# Tuning an antibody Fv against a DUF3977 family protein

The antibody covers a surface made mostly of β-strands on a DUF3977 family protein from Paenibacillaceae. This surface includes an acidic stretch around a short loop, a patch of hydrophobic side chains and several arginines.

Target: MKYIEAGIGNRWWLRTEIEHADGTEEERRGAVGPIRIRSLYVRLWIGRRVYILDTRDGWKSGRKRQKRFKLVLGLCSF

Starting Fv: VH: EVQLLESGGGLVQPGGSLRLSCAASGFTFDYYAMSWVRQAPGKGLEWVSTISYNGDYTYDAESVKGRFTISRDNSKNTLYLQMNSLRAEDTAVYYCAKDPRGFPKPRFIPEKIPWGQGTLVTVSS VL: QSALTQPRSVSGSPGQSVTISCTGTRSDVGDLKYVSWYQQHPGKAPKVIIYDDSKRPSGVPDRFSGSKSGNTASLTISGLQAEDEADYYCSARIKLILLFGGGTKVTVL

Folding the sequences together gives this model.
């Protein structure tokens, strides 16, 4: 599966994380195709709270010890 | 709400066969690799087998290779372990485990990381 | 037999901190990746208390902390309480193969 992410407050502004079926992993700069959208998601770290909304997994939230601002817009591709 | 429920354990004679099942709910099952982990009485945790999220790759511990077969049905959110040629040393509680690493989706928010309650397999004459 | 080495036991008094080490012993392990820690009370199933090296699942007290450097991981329990008396297992992952430590018994004096 591929996860293409655009971010604010991260060390990257656009990246692709790839999980191969054999359990190996890659991170690539930029958007890497081909894209077959499986889900769309937003992750927000604001203050000590983190929120995720995913079109398949729904809503999740959690807490962090550090205060930060990070925003990620992403898609999960086959 | 995230749950893993093992079933299919029981008493079996050496050389016999048994099929374990694990019903998953409360998470997107086909995002995650799934594993079987066992614990013999009074012993530690031992990895048995893992299957990739899509079922294309399987990995088995040397102690069970050729005898046990992991599989999954993503349409039924169910993990399986077919155990053949059972031996006394296979006696253990068998746990179903979801890969706790949420690559990359729950990276910032761990929900619950479920382990099942286990199912006992006893191999005895 | 364990691919990861843990001390057999550690002990501390209530309110103290204890640290459990977890070290890769096999040459093909290299640096540990995706370290998890499991707590197991007698007669119960294991519970994940640390995953992804240092992250706590929801419901796990923040007195549990994990860290990792190279081929060694550590679990620290600060402010030790009686209910922390349990067995603790570390694990790491190579591709989809899980490695487990032999377990550490934590005793609260």
């Amino acid at each position: 599966m591929k996860y293409i992410e655009a971010g604010i407050g991260n060390r990257w502004w656009l990246r692709t994380e790839i999980e191969h079926a054999d359990g190996t992993e890659e991170e690539r700069r930029g958007a890497v195709g081909p894209i077959r959208i499986r889900s769309l998601y937003v992750r927000l770290w604001i203050g000590r709270r983190v929120y995720i909304l995913d079109t398949r997994d729904g809503w999740k939230s959690g807490r962090k010890r550090q205060k930060r601002f990070k925003l990620v817009l992403g898609l999960c591709s086959f | 709400e995230v749950q893993l429920l093992e079933s299919g354990g029981g008493l079996v004679q050496p050389g016999g066969s048994l099929r374990l099942s694990c019903a998953a709910s409360g998470f997107t099952f086909d995002y995650y690799a799934m594993s079987w982990v066992r614990q013999a009485p009074g012993k530690g945790l031992e990895w048995v087998s893992t299957i990739s999220y899509n079922g294309d790759y399987t990995y088995d511990a040397e102690s069970v290779k050729g005898r046990f077969t992991i599989s999954r049905d993503n349409s039924k959110n169910t993990l399986y372990l077919q155990m053949n040629s059972l031996r006394a040393e296979d006696t253990a509680v068998y746990y179903c485990a979801k890969d706790p690493r949420g690559f990359p989706k729950p990276r910032f928010i761990p929900e619950k990381i479920p382990w099942g309650q286990g199912t006992l397999v006893t191999v005895s004459s | 037999q364990s691919a990861l080495t843990q001390p057999r036991s550690v002990s501390g008094s209530p309110g103290q901190s204890v640290t459990i080490s977890c070290t890769g012993t096999r040459s093909d392990v290299g640096d540990l990746k995706y370290v998890s820690w499991y707590q197991q009370h007698p007669g119960k199933a294991p519970k994940v208390i640390i995953y992804d090296d240092s992250k706590r699942p929801s419901g796990v007290p923040d007195r549990f902390s994990g860290s990792k450097s190279g081929n060694t991981a550590s679990l620290t329990i600060s402010g030790l309480q009686a209910e922390d008396e349990a067995d603790y297992y570390c694990s790491a992952r190579i591709k989809l193969i899980l490695l487990f430590g032999g377990g550490t018994k934590v005793t609260v004096l």

All structures here are computed, and each binding outcome is judged from the modelled interface rather than measured. H: and L: mark the antibody's heavy and light chains, and residues without a prefix belong to the target. Numbering is sequential along each chain.

## 1. H:G102P and H:F108L

Does the variant with H:G102P and H:F108L retain, exceed or fall short of the starting design's binding?

Prediction: It retains it. Neither original CDR-H3 residue holds a steady contact, nor does the proline. The leucine rests against W45 and K64 and forms a backbone hydrogen bond to K64, while CDR-H2 loses some contacts. The starting design remains the current lead.

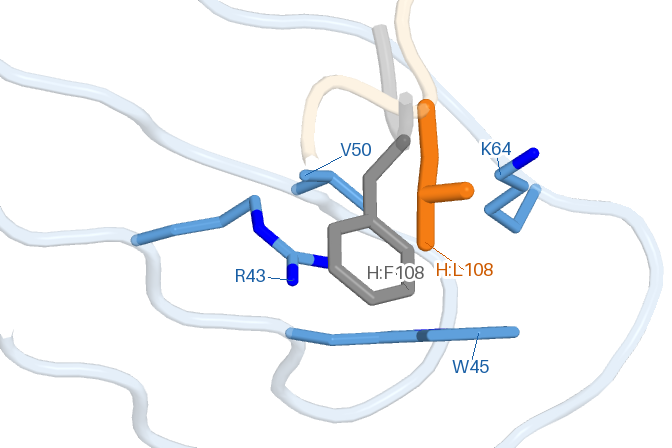
H:F108L near R43, W45, V50 and K64, with the old side chain gray, the new one orange and target residues blue. Dashes in these pictures mark polar contacts in a single prediction; some don't hold up in repeat predictions, and the text doesn't count them.

## 2. L:K95F

What happens to binding with L:K95F?

Prediction: Binding decreases. The CDR-L3 lysine lies against T24. The phenylalanine variant cannot be placed reliably, so the cause is uncertain.

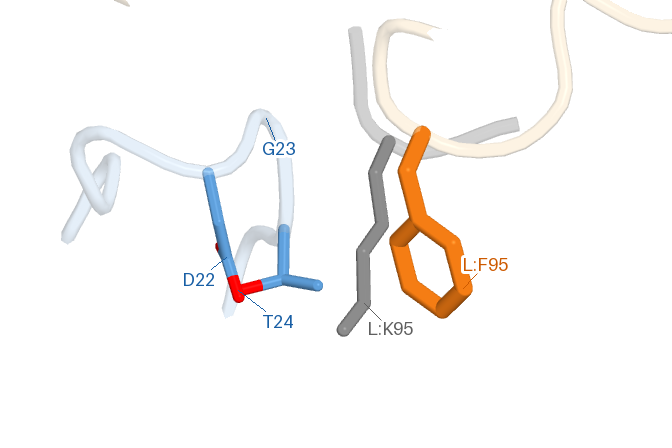
L:K95F beside D22, G23 and T24.

## 3. H:F103K

Does H:F103K leave binding intact?

Prediction: Yes, and it improves it. This CDR-H3 replacement trades aromatic packing against Y3 for a salt bridge with E19, and a positive charge probably suits the acidic surroundings better. Elsewhere, H:R107 gains a salt bridge with E5, while L:R93 loses one with E25. This variant becomes the current lead.

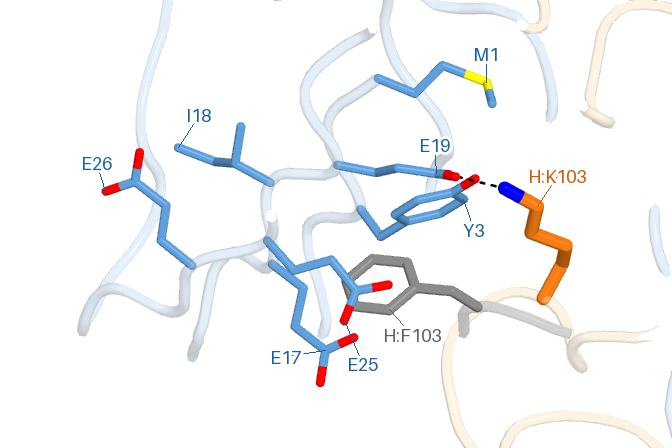
H:F103K near Y3, E17, E19 and E25.

## 4. H:R101T and H:P110N

What is the binding outcome of H:R101T with H:P110N?

Prediction: No meaningful shift. In CDR-H3, threonine gives up the arginine's salt bridges with E19 and E25, and asparagine grazes R63 where proline had no steady contact. The antibody shifts position, and new salt bridges from H:K103 to E17 and H:K105 to E19 may compensate. Neither replacement is kept.

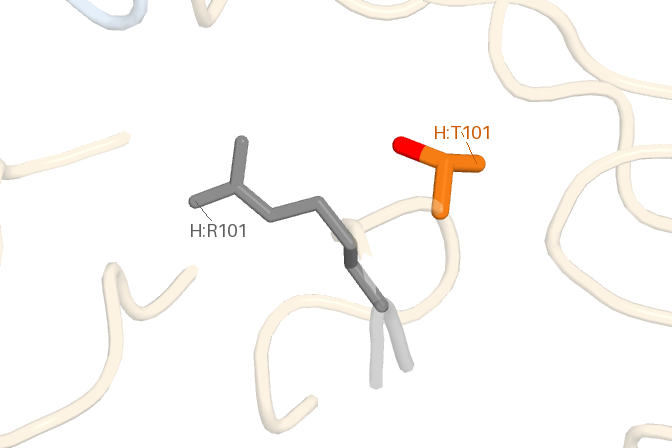
H:R101T, with the old binder superimposed on the new pose.

## 5. L:L96Y

Does L:L96Y retain, exceed or fall short of the current lead's binding?

Prediction: It falls short. The CDR-L3 leucine sits against D22 and G23. Tyrosine may be too bulky there, but the modelled complex is too uncertain to confirm this.

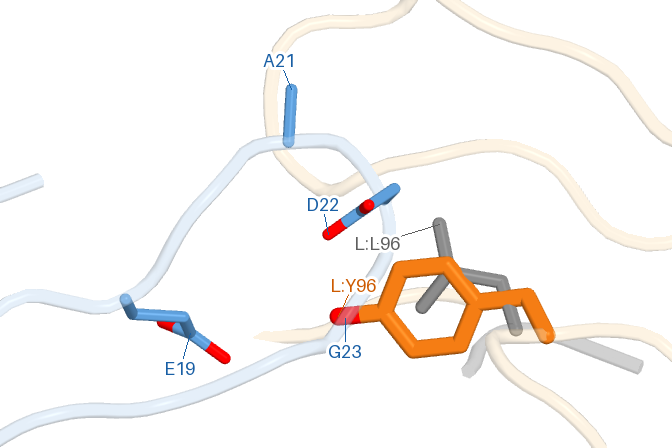
L:L96Y near E19, A21, D22 and G23.

## 6. H:Y57R

What happens to binding when H:Y57R is introduced?

Prediction: Binding stays put. The CDR-H2 tyrosine covers A21 and D22. Arginine keeps only the A21 contact and forms no salt bridge with D22, despite their opposite charges. The current lead stands.

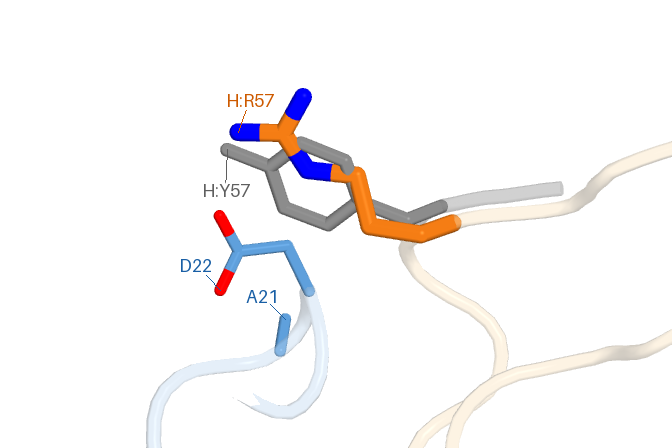
H:Y57R beside A21 and D22.

## 7. H:Y31V and H:Y57Q

Do H:Y31V and H:Y57Q together leave binding intact?

Prediction: Yes, and they improve it. In CDR-H1, H:Y31 contacts M1, R38, D57 and C76 and hydrogen-bonds to S39, whereas valine only brushes the target. H:Q57 keeps the A21 contact, and L:K95 picks up D22. These changes, mostly losses, do not explain the gain, and neither replacement can be credited alone. Both join the current lead.

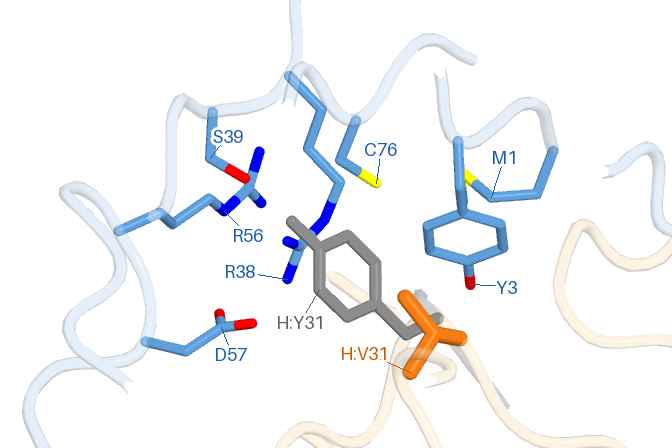
H:Y31V near M1, R38, S39, D57 and C76.

## 8. H:D30Y

What is the binding outcome of H:D30Y?

Prediction: A reduction. The CDR-H1 aspartate forms salt bridges with R38 and R56. Tyrosine hydrogen-bonds to both and reaches F78, but these neutral contacts apparently cannot make up for the lost charge pairing.

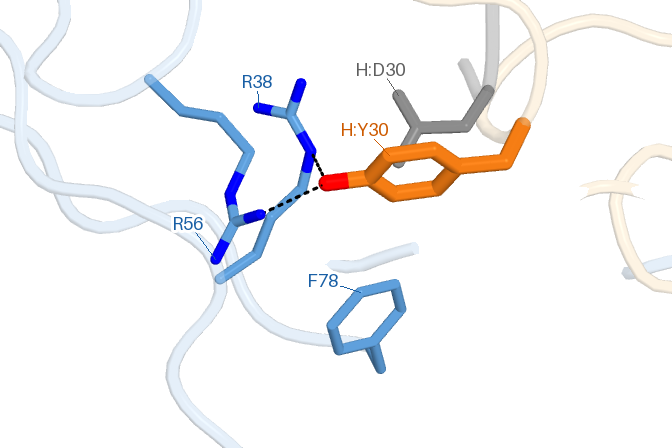
H:D30Y with R38, R56 and F78.

## 9. H:R101H

Does H:R101H match, exceed or fall short of the current lead's binding?

Prediction: It roughly matches it. Histidine loses the salt bridge with E25 and finds no lasting partner. H:K103 and H:K105 again pair with E17 and E19, suggesting that nearby lysines can offset the loss. The current lead keeps its arginine.

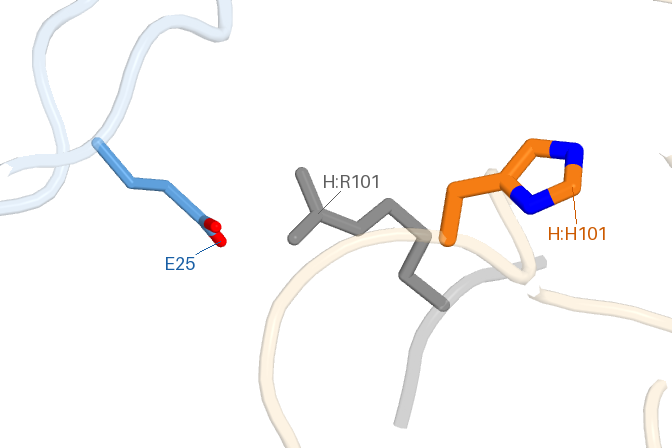
H:R101H near E25.

## 10. L:L96R

How does binding respond to L:L96R?

Prediction: Binding decreases sharply. Leucine fits against D22 and G23, while the arginine variant yields no trustworthy arrangement. A long, charged side chain may suit this spot poorly even with an aspartate nearby, though that reading is tentative.

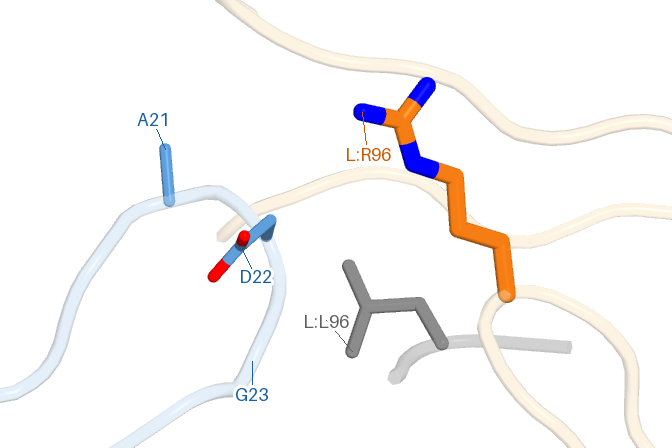
L:L96R near A21, D22 and G23, with the variant superimposed on the earlier design's pose.

## 11. H:N54Y

Does H:N54Y leave binding intact?

Prediction: No, it impairs binding. The CDR-H2 asparagine only skims A21, whereas tyrosine hydrogen-bonds to R36 and leans on F78. These added contacts leave the decline unexplained.

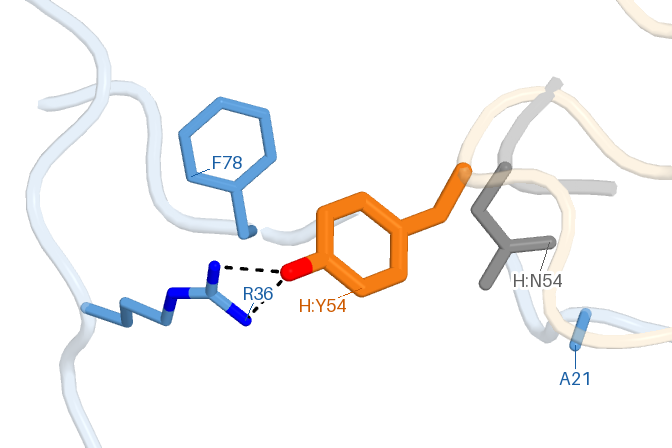
H:N54Y with A21, R36 and F78.

## 12. H:R101Y and H:K105D

What is the binding outcome of H:R101Y with H:K105D?

Prediction: A reduction. Tyrosine replaces the E25 salt bridge with glancing contacts. Aspartate loses the lysine's packing against Y3 and E17 and its backbone hydrogen bond to R43. Since other variants tolerate losing H:R101, a negative charge near E17 is a plausible cause, but neither replacement is tested alone.

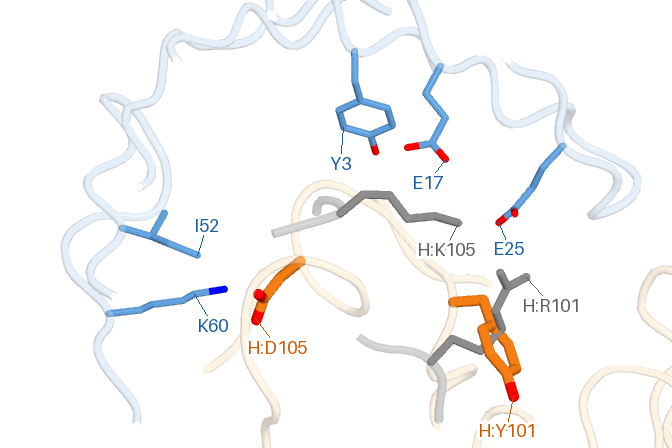
H:K105D and H:R101Y near Y3, E17, E25, I52 and K60.

## 13. H:D30N

Does H:D30N retain, exceed or fall short of the current lead's binding?

Prediction: It falls short. The salt bridges with R38 and R56 give way to a faint contact with R56. Asparagine is nearly the same size as aspartate, so charge is probably what matters here.

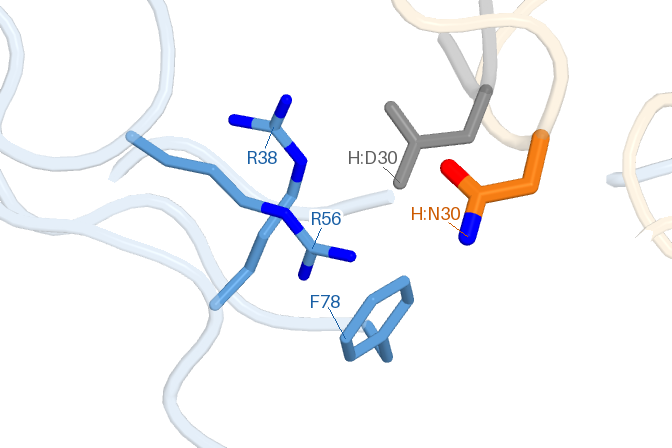
H:D30N near R38, R56 and F78.

## 14. L:L96Y

What happens to binding with L:L96Y, now that the current lead carries H:V31 and H:Q57?

Prediction: Binding decreases greatly. Tyrosine meets D22 and G23 as leucine does, but H:S52 loses contact with A21 and L:K95 with T24. The larger ring may disturb the fit around this loop.

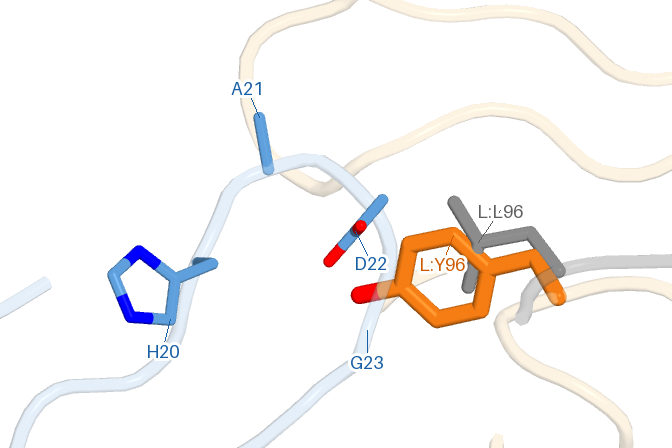
L:L96Y beside target residues H20, A21, D22 and G23.

## 15. H:P106G

Does H:P106G leave binding intact?

Prediction: Yes, essentially untouched. The CDR-H3 proline's backbone hydrogen bond to R43 gives way to light contacts with residues including Y3, R43 and I52. Proline's rigidity seems dispensable, but glycine offers no advantage and is not kept.

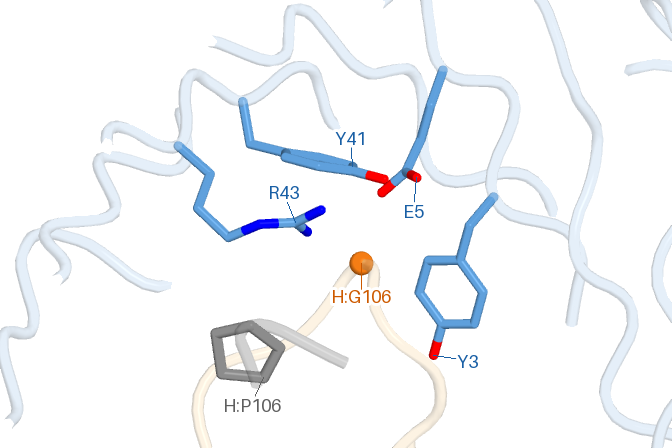
H:P106G near Y3, E5, Y41 and R43, with the old binder superimposed on the new pose.

## 16. H:Q57R

What is the binding outcome of H:Q57R?

Prediction: No meaningful shift. Both side chains rest on A21, and the added charge again finds no partner. Glutamine stays.

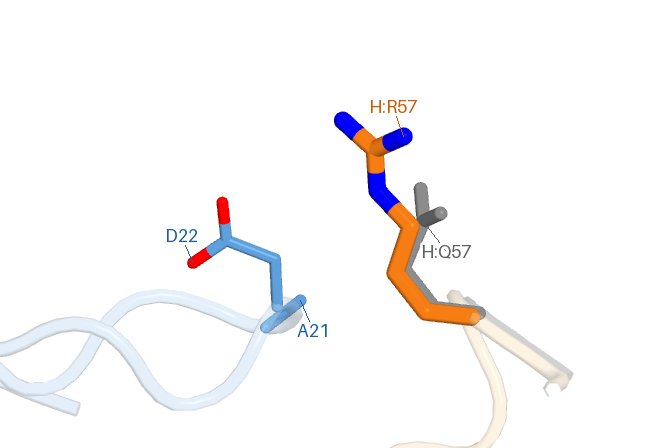
H:Q57R beside A21 and D22.

## 17. H:P106Y

Does H:P106Y retain, exceed or fall short of the current lead's binding?

Prediction: It far exceeds it. Tyrosine lies against I52 and K60, and H:P104 takes over the backbone hydrogen bond to R43. Since glycine brings no such gain, the benefit probably comes from the ring covering nonpolar surface on the isoleucine and along the lysine's side chain. This variant becomes the current lead.

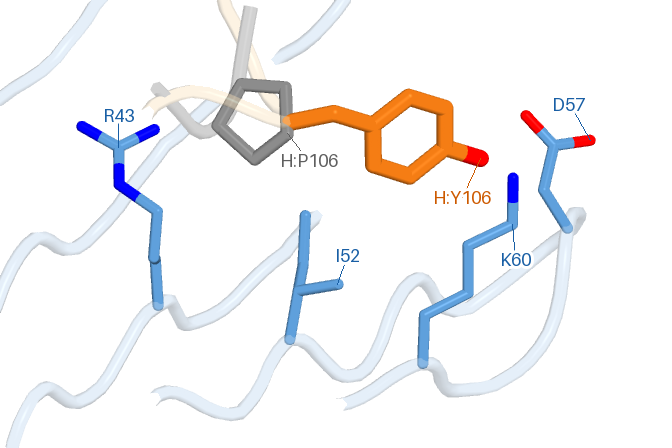
H:P106Y with R43, I52, D57 and K60.

## 18. H:D30Y

What happens to binding when H:D30Y is introduced with H:Y106 in place?

Prediction: Binding decreases. Tyrosine exchanges the R56 salt bridge for hydrogen bonds to R38 and R56, and H:V31 loses contact with R38. The missing negative charge is again the likely cause.

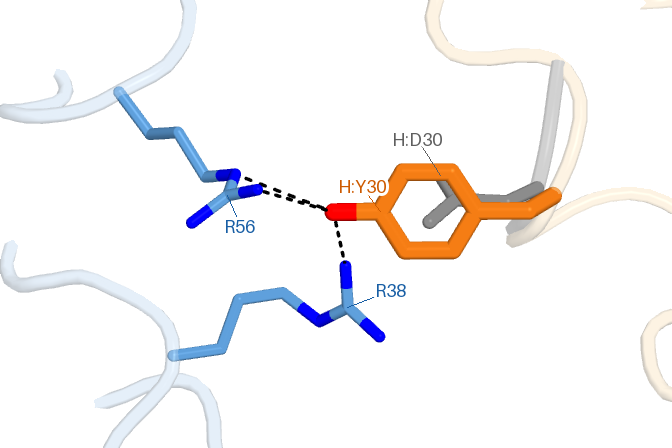
H:D30Y beside R38 and R56.

## Which design comes out best?

Variant 17 is the best overall, carrying H:Y31V, H:Y57Q, H:F103K and H:P106Y. It is predicted to bind far better than the starting design, and its interface is modelled with confidence.

Final Fv: VH: EVQLLESGGGLVQPGGSLRLSCAASGFTFDVYAMSWVRQAPGKGLEWVSTISYNGDQTYDAESVKGRFTISRDNSKNTLYLQMNSLRAEDTAVYYCAKDPRGKPKYRFIPEKIPWGQGTLVTVSS VL: QSALTQPRSVSGSPGQSVTISCTGTRSDVGDLKYVSWYQQHPGKAPKVIIYDDSKRPSGVPDRFSGSKSGNTASLTISGLQAEDEADYYCSARIKLILLFGGGTKVTVL

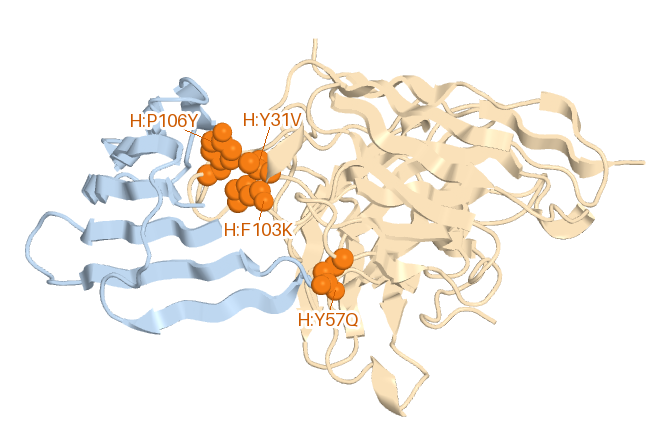
The final complex, with the target pale blue, the binder pale orange and side chains that differ from the start as orange spheres.

## What does this target want from a binder?

The predictions favor a CDR-H3 that combines positive charge with hydrophobic packing. In the final model, H:K103 pairs with E19, H:K105 with D54 and D57, and the more dispensable H:R101 with E25. An aromatic ring at H:106 covers I52 and K60, while H:F108 and H:I109 extend the packing over W45, V50 and I52.

In CDR-H1, the predictions favor a negative charge at H:30, facing R38 and R56. Valine at H:31 and glutamine at H:57 are supported only as a pair. Along the target's A21 to T24 stretch, lysine at L:95 and leucine at L:96 fare better than the alternatives tried.

The predictions argue against neutralizing H:30, putting tyrosine or arginine at L:96, adding an aromatic ring at L:95 or H:54, and combining H:R101Y with H:K105D. Extra contacts alone do not ensure better predicted binding.